Scientist: The target is a SEFIR domain-containing protein from Pseudomonadota: MQNQYYNLLMSGNDEAWTGTSWTMGYDRVFEYTHDSVKQRFSISDESALAALMSLPTLFAYEKYLKAPARVGRITGLTSRQSEFGLTFALDPTIPEISPQVFSGLLDALDIGSKGEVNRTHWAVKNVDLGQILHAARITSNPILAPQARPPRVFISYSWDSPEHRTWVAQLATALRRDGIDVVLDQWHLGLGEDLSTFMVRGVRESDRVLVISTEQYVRRGYERQGGVGYEQMLVSSHIMHDVGTNKFIPVVRRSSVGEAFVPHDLQGRRYLDLTDGPDAENAYKDLVRELHNVPIPVPPLGPRPVSF

The starting design is a 63-residue minibinder: SDGGEPTDEQKLTFLILVPTLQVESDEELVDIARKLAAHDYPDDPERAERGKERILAWYRSLQ

Structure prediction before any mutation:
């Protein structure tokens, strides 16, 4: 399943959510928001701002007010000198959530029961609000699906040759045509910009990372660590095998007949081979499905044979 | 992440960046760890410094 996020807007003013607009100080944004979530959203970046407005939003009150929470969406954000204005719409098809019911959902909603519930703030939480409300019998449908933003994908590759750079750019272009927001150094790294800072940002701020594996890429990884580092590469591969994240996708491009050139750190992961040839088109389609989190179809289960 | 190790995503990010950036010196290694930690803990310089040290200690322990 995709990561699911929701906005929590908590107010100590019992009139905050009775209209269609309210204000929030900049100092209250992203309070009680995990660092990994903060890295994915920003009110100063137009594309991240659109992503925030696409999320389902829980409009709640501080505990002492004993007022019900409501579900809705942020419909607009206006920047001001010391605060921002937000406009919002409550969903009339979703019943209000009584203070008693809300207090029983705090752990599931990733809301702190001692401090957070008594603090005016805006948090973003990485839990599925719709599923939680459905399980609590508040909604009849577990899907509060916002408009999904395009998956953001960073491509990590070595500069083997001008031909390889062109191939990578062609892959990136094809992925963008298929609705994937590709981040690529050839397009987004400015003159004089620090490459290592760009790479850190690209990897950490993307949903997925394609690691383009060629013979040269694998050789550079091994030689960089030296002979002493060979055992570290084997241990690193074991660590990556045991780690539960699927953020990194090995993509193989062979320059010659032979072995898959997957770095030791990524060995044991399912990989895609996009080497030019008859299987490349199907591998590319598999990649696009994976990046959009669309499962590969499983043929229907046939009936049990009437005779053996 | 607990107090003794980097997060799993920090580990994988670092393992990919080192060969991709063709790191040749310990100074370059430290620089990458610093940038990764600063990115992950942008509002807390002391946490970023501890995060850098955890990434480096973990990576060096892989010998």
């Amino acid at each position: 399943m995709q990561n699911q996020y929701y906005n929590l807007l908590m107010s100590g003013n019992d009139e905050a959510w009775t209209g269609t607009s309210w204000t929030m100080g900049y100092d209250r944004v992203f309070e009680y928001t995990h660092d990994s979530v903060k890295q994915r959203f920003s009110i100063s970046d137009e594309s991240a701002l659109a992503a925030l407005m696409s999320l389902p939003t829980l409009f709640a009150y501080e505990k002492y007010l004993k007022a019900p929470a409501r579900v809705g969406r942020i419909t607009g954000l206006t920047s001001r000198q010391s605060e921002f204005g937000l406009t919002f719409a409550l969903d009339p098809t979703i019943p209000e959530i009584s203070p008693q019911v809300f207090s029983g959902l705090l752990d599931a909603l990733d809301i702190g029961s001692k401090g957070e519930v008594n603090r005016t703030h805006w948090a973003v939480k990485n839990v599925d609000l719709g599923q939680i409300l459905h399980a609590a019998r508040i909604t009849s449908n577990p899907i509060l699906a916002p408009q999904a933003r395009p998956p953001r994908v960073f491509i990590s590759y070595s500069w083997d040759s001008p031909e390889h750079r062109t191939w990578v750019a062609q892959l990136a272009t094809a992925l963008r045509r298929d609705g994937i927001d590709v981040v690529l150094d050839q397009w987004h790294l400015g003159l004089g910009e620090d490459l290592s800072t760009f790479m850190v940002r690209g990897v950490r701020e993307s949903d997925r990372v394609l690691v383009i594996s060629t013979e040269q890429y694998v050789r550079r990884g091994y030689e960089r660590q030296g002979g002493v580092g060979y055992e570290q590469m084997l241990v690193s591969s074991h660590i990556m095998h045991d780690v539960g994240t699927n953020k990194f996708i090995p993509v193989v491009r062979r320059s010659s007949v032979g072995e898959a050139f997957v770095p030791h750190d990524l060995q044991g992961r399912r990989y895609l081979d996009l080497t030019d040839g008859p299987d490349a088109e199907n591998a590319y389609k598999d990649l696009v499905r994976e990046l959009h989190n669309v499962p590969i179809p499983v043929p229907p289960l046939g009936p049990r044979p009437v005779s053996f | 992440s607990d107090g003794g190790e980097p997060t799993d995503e920090q580990k994988l990010t670092f393992l990919i960046l080192v060969p991709t950036l063709q790191v040749e010196s310990d100074e370059e290694l430290v620089d990458i760890a610093r940038k990764l930690a600063a990115h992950d803990y942008p509002d807390d310089p002391e946490r970023a410094e501890r995060g850098k040290e955890r990434i480096l200690a973990w990576y060096r322990s892989l010998q």

Where does it sit?

Colleague: On a mostly helical surface, where the target's M199, V200, V203, M240 and F248 offer hydrophobic contact, bordered by charged D194, R204, R220 and K247. The binder engages through its first two helices and the loop between them. Every structure and outcome here is a computed estimate, not a measurement.

Scientist: Would Y59E, in helix 3, bind more weakly or more strongly than the starting design, our parent sequence?

Colleague: Probably neither; the prediction is roughly equal. Y59 only grazes target Q225 and Q232, and glutamate makes no lasting contact, so little seems at stake. The parent sequence stays.

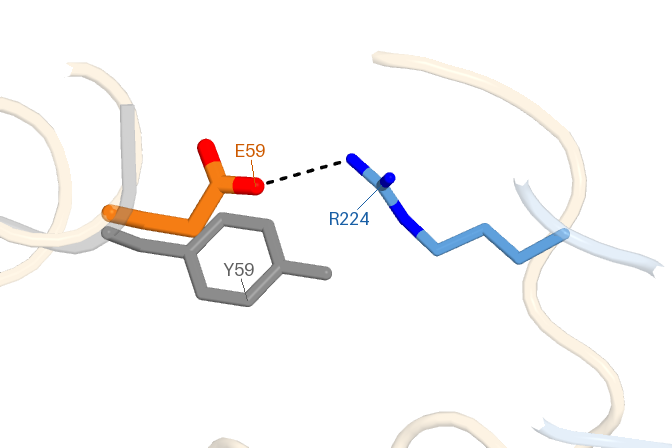
Y59E near target R224, with the old binder laid onto the new pose; in close-ups, old side chains are gray, new ones orange and target residues blue. Each close-up shows one of several predicted models, with close polar atoms joined by dashes; the text follows the consensus of the predictions, so the two can differ.

Scientist: Where does a variant with L17F, Q22M, K35M and L36W stand?

Colleague: Far behind the parent sequence, as predicted, with no reliable pose. Originally, the leucines cover target M199, V200 and R204, Q22 touches R220, and K35 pairs with D194. Bulkier rings and a lost charge could both hurt, but their effects can't be separated.

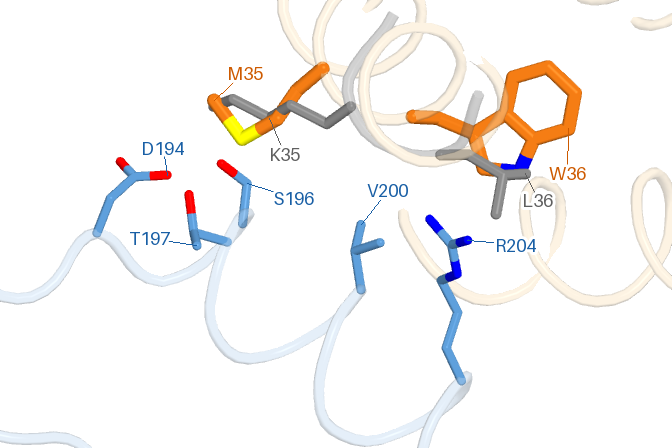
K35M and L36W with target D194, S196, T197, V200 and R204.

Scientist: Would D8V, L15Y, L17W and L62N together tighten or loosen the grip?

Colleague: Loosen it greatly, in the model, and the placement becomes uncertain. In helix 1, D8, L15 and L17 originally meet target V243, S236 and M199/V200, while helix 3's L62 skims V235. The new aromatics may not fit, though no single edit can be blamed.

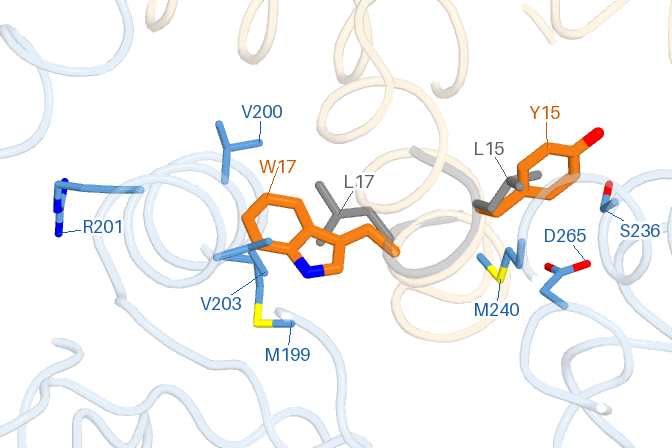
L15Y and L17W near target M199, V200 and S236, with the variant laid onto the earlier pose.

Scientist: Is Q63E, at the binder's tail, a stronger or weaker candidate?

Colleague: Neither; it is predicted to be equivalent. Glutamine merely brushes target Q232 and glutamate finds no steady partner, so this end seems peripheral. The edit isn't kept.

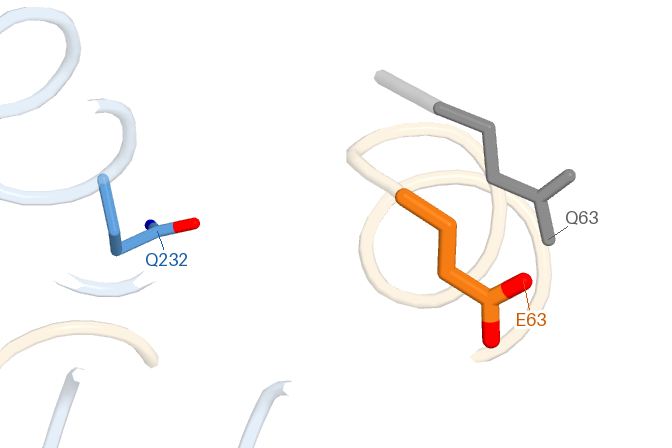
Q63E beside target Q232.

Scientist: Would K35R, in helix 2, bind more weakly or more strongly?

Colleague: Much more weakly, the prediction says. Arginine keeps the salt bridge to target D194, but its hydrogen bond goes to T197 instead of S196. Positive charge alone appears insufficient; lysine's slimmer tip may suit this spot better.

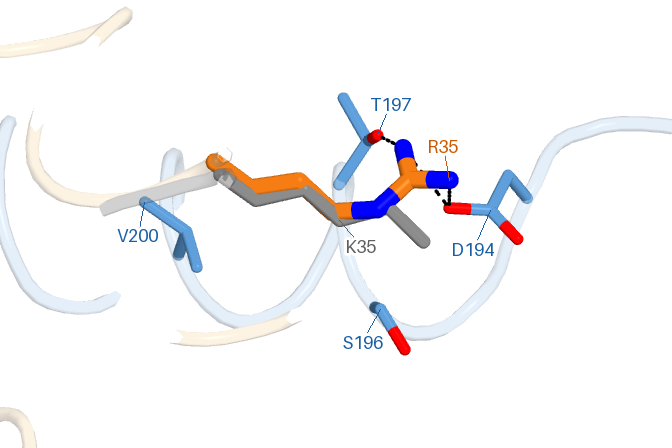
K35R with target D194, S196, T197 and V200.

Scientist: Where do T13N, V23Y, L36I and D40W leave the design?

Colleague: Far behind, computationally, without a trustworthy pose. In the parent sequence, T13, L36 and D40 all meet target R204, with D40 forming a salt bridge, while loop residue V23 grazes R224. Disturbing so much around one arginine is a plausible cause.

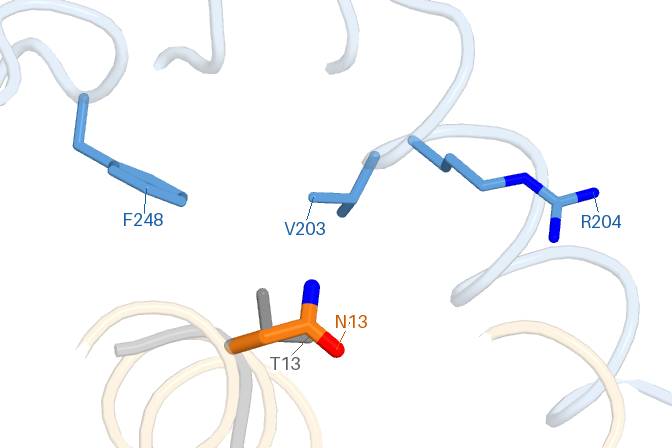
T13N with target V203, R204 and F248.

Scientist: Would Q10E, T20F, Q22E and H39E tighten or loosen the grip?

Colleague: Loosen it sharply, by prediction, although E22 and E39 gain salt bridges to target R220 and R201. Position 39, in helix 2, loses its hydrogen bond to E205. In helix 1, F20 trades hydrogen bonds to S156 and Y217 for contact with Y157, and position 10 loses a faint touch on R204. The new charge pairs apparently can't offset the other changes.

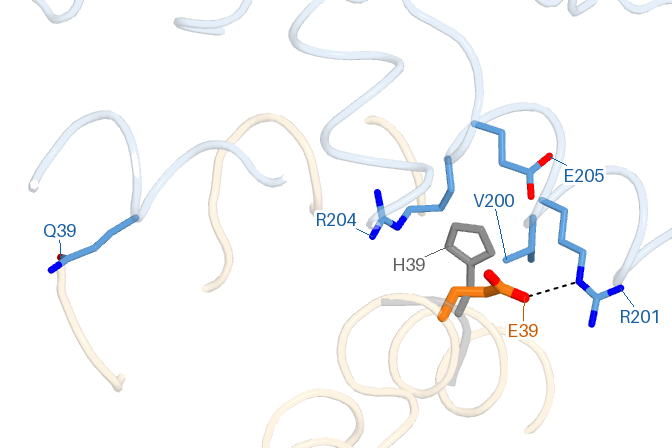
H39E with target V200, R201, R204 and E205.

Scientist: Does K35Y make a stronger or weaker candidate?

Colleague: A far weaker one, as modelled. Tyrosine hydrogen-bonds to target D194 and reaches V200, but gives up the salt bridge and the S196 hydrogen bond. Elsewhere, binder Q22 and Q63 gain contacts while L12 leaves target V243. Arginine also loses the S196 bond, which suggests it matters.

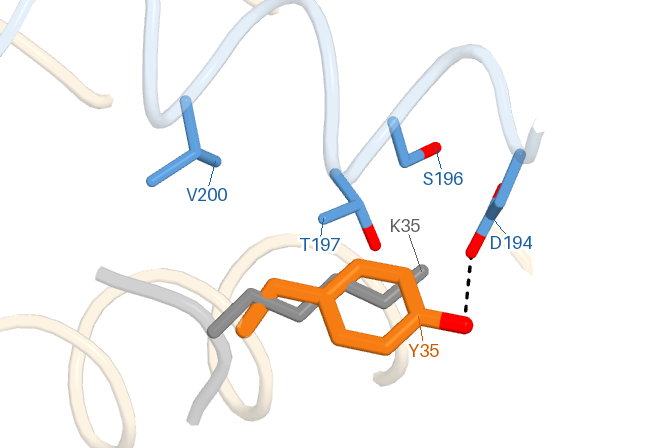
K35Y with target D194, S196, T197 and V200.

Scientist: Would E9R, P19E, L21M and Q22R, in helix 1 and the following loop, weaken or strengthen binding?

Colleague: Weaken it heavily, the model suggests. R9 forfeits salt bridges to target R204 and K247, and R22 puts a like charge beside R220. E19 leaves G221 and pairs with R220, and M21 adds M199 contact. Positive charges beside basic residues are likely culprits, though neither is tested alone.

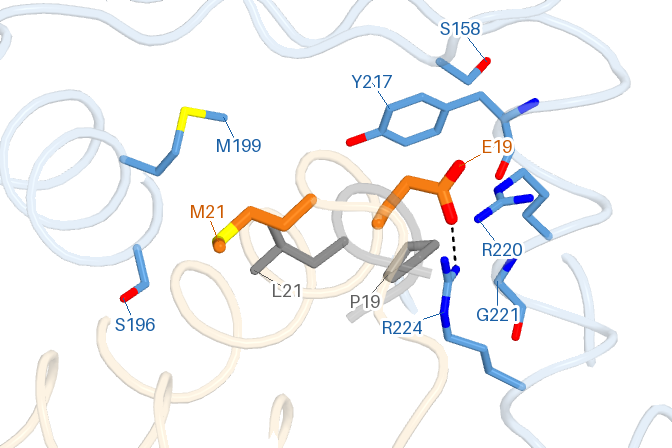
P19E and L21M near target S196, M199, Y217 and R220.

Scientist: Where does I16L, in helix 1, stand?

Colleague: Level with the parent sequence in the predictions, so it isn't adopted. Leucine keeps contact with target F248 but loses V211. This hydrophobic pocket seems to tolerate a different shape of the same size.

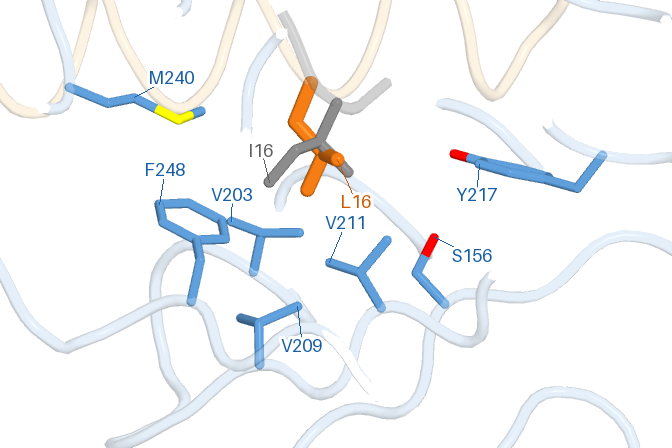
I16L near target V211 and F248.

Scientist: Would L36F, in helix 2, tighten or loosen the grip?

Colleague: It is expected to loosen it greatly. Leucine lies against target V200 and R204. Phenylalanine stays on R204, adding a backbone hydrogen bond, but loses V200, and binder E9 loses its R204 salt bridge. The ring probably disrupts the arrangement around that arginine.

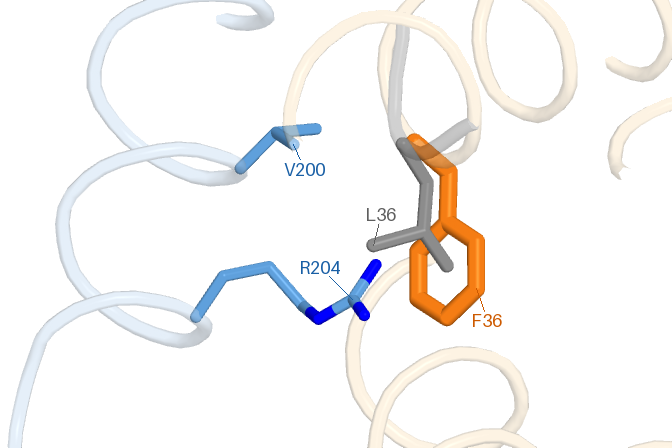
L36F with target V200 and R204, with the old binder laid onto the new pose.

Scientist: Is L17Y, in helix 1, a stronger or weaker candidate?

Colleague: Far weaker, by prediction. Tyrosine retains target M199 and V200 and hydrogen-bonds to V200's backbone, while binder T13 loses R204. Those contacts hardly explain such a drop. Crowding is possible, since the variants containing F17 or W17 also fare poorly.

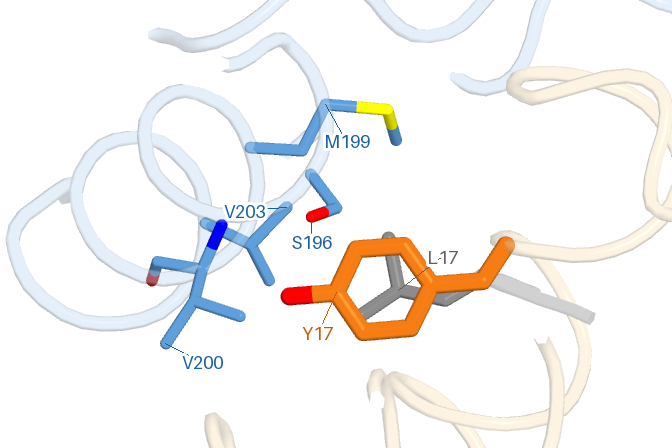
L17Y with target S196, M199, V200 and V203.

Scientist: Would I32L, in helix 2, bind more weakly or more strongly?

Colleague: More strongly, the model says, and it becomes the parent sequence. Isoleucine has no steady target contact, whereas leucine just reaches S196 and V200. Binder D8 and K11 gain target I239 and L15 gains Q232, while L12 loses V243 and T20 loses M199. Moving the side chain's branch point may subtly reseat the helices.

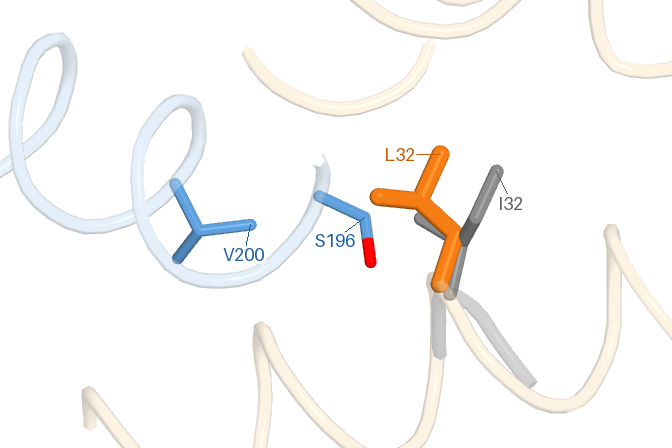
I32L with target S196 and V200.

Scientist: Where does a variant adding D8M, E9L, I16W and D40Y stand?

Colleague: Far behind the new parent sequence in the predictions, with no dependable pose. The edits remove the acids at 9 and 40 that pair with target R204, replace D8 beside I239 and V243, and put tryptophan where isoleucine meets F248. Lost charge pairing and overfilling are both plausible.

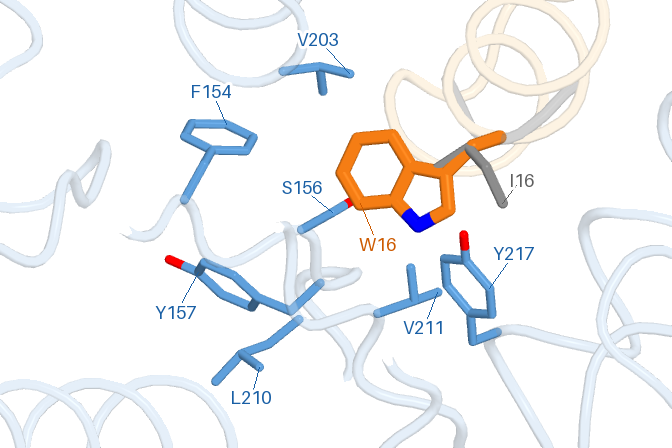
I16W near target V203, V211 and Y217, with the variant laid onto the earlier pose.

Scientist: Would L12M, L15Q, T20A and Q22G tighten or loosen the grip?

Colleague: Tighten it, as computed, and these edits are kept. M12 retains target M240 and F248 but loses I239. Q15 replaces leucine's packing with a hydrogen bond to S236. A20 gives up the S156 hydrogen bond, and G22 only grazes R220. The pose shifts, and binder P19 gains Y217 contact and a backbone hydrogen bond to R220, though K11, H39 and L62 lose some packing. Smaller neighbours may let P19 settle closer, but the credit belongs to the set.

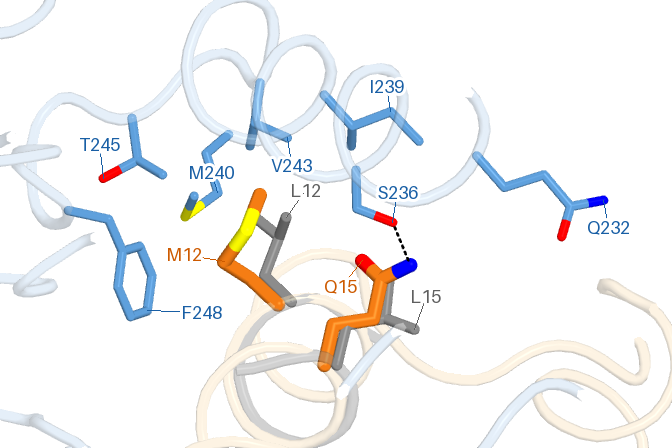
L12M and L15Q near target S236, I239, M240 and F248.

Scientist: Which design is best overall?

Colleague: The one carrying L12M, L15Q, T20A, Q22G and I32L, with a confidently modelled interface and far better predicted binding than the start: SDGGEPTDEQKMTFQILVPALGVESDEELVDLARKLAAHDYPDDPERAERGKERILAWYRSLQ

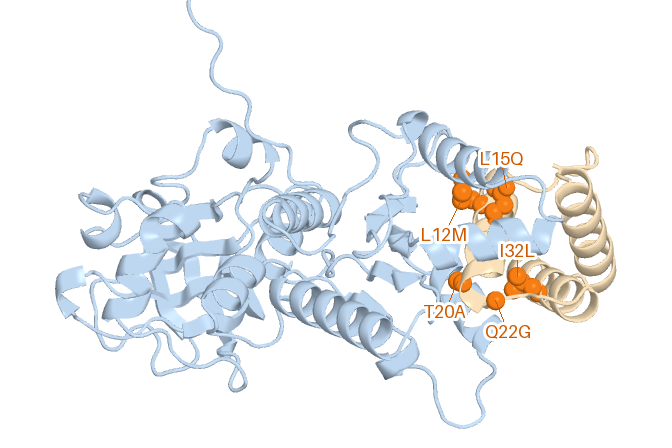
The final complex, with the target pale blue, the binder pale orange and changed side chains as orange spheres.

Scientist: What does this target want from a binder?

Colleague: The predictions favor medium-sized, nonaromatic hydrophobic side chains: methionine at 12 and isoleucine or leucine at 16 against target F248, leucines at 17 and 36 over V200, and leucine at 32. Around these, they favor lysine at 35 for D194 and S196, and retaining the acids at 9 and 40 for R204. Glutamine at 15 and small residues at 20 and 22 do well together with M12, while 59 and 63 tolerate glutamate.

Avoid aromatics at 17 and 36, and arginine or tyrosine at 35. On weaker evidence from combined edits, also avoid bulky rings at 16 and 20 and positive charges facing target R204 or R220.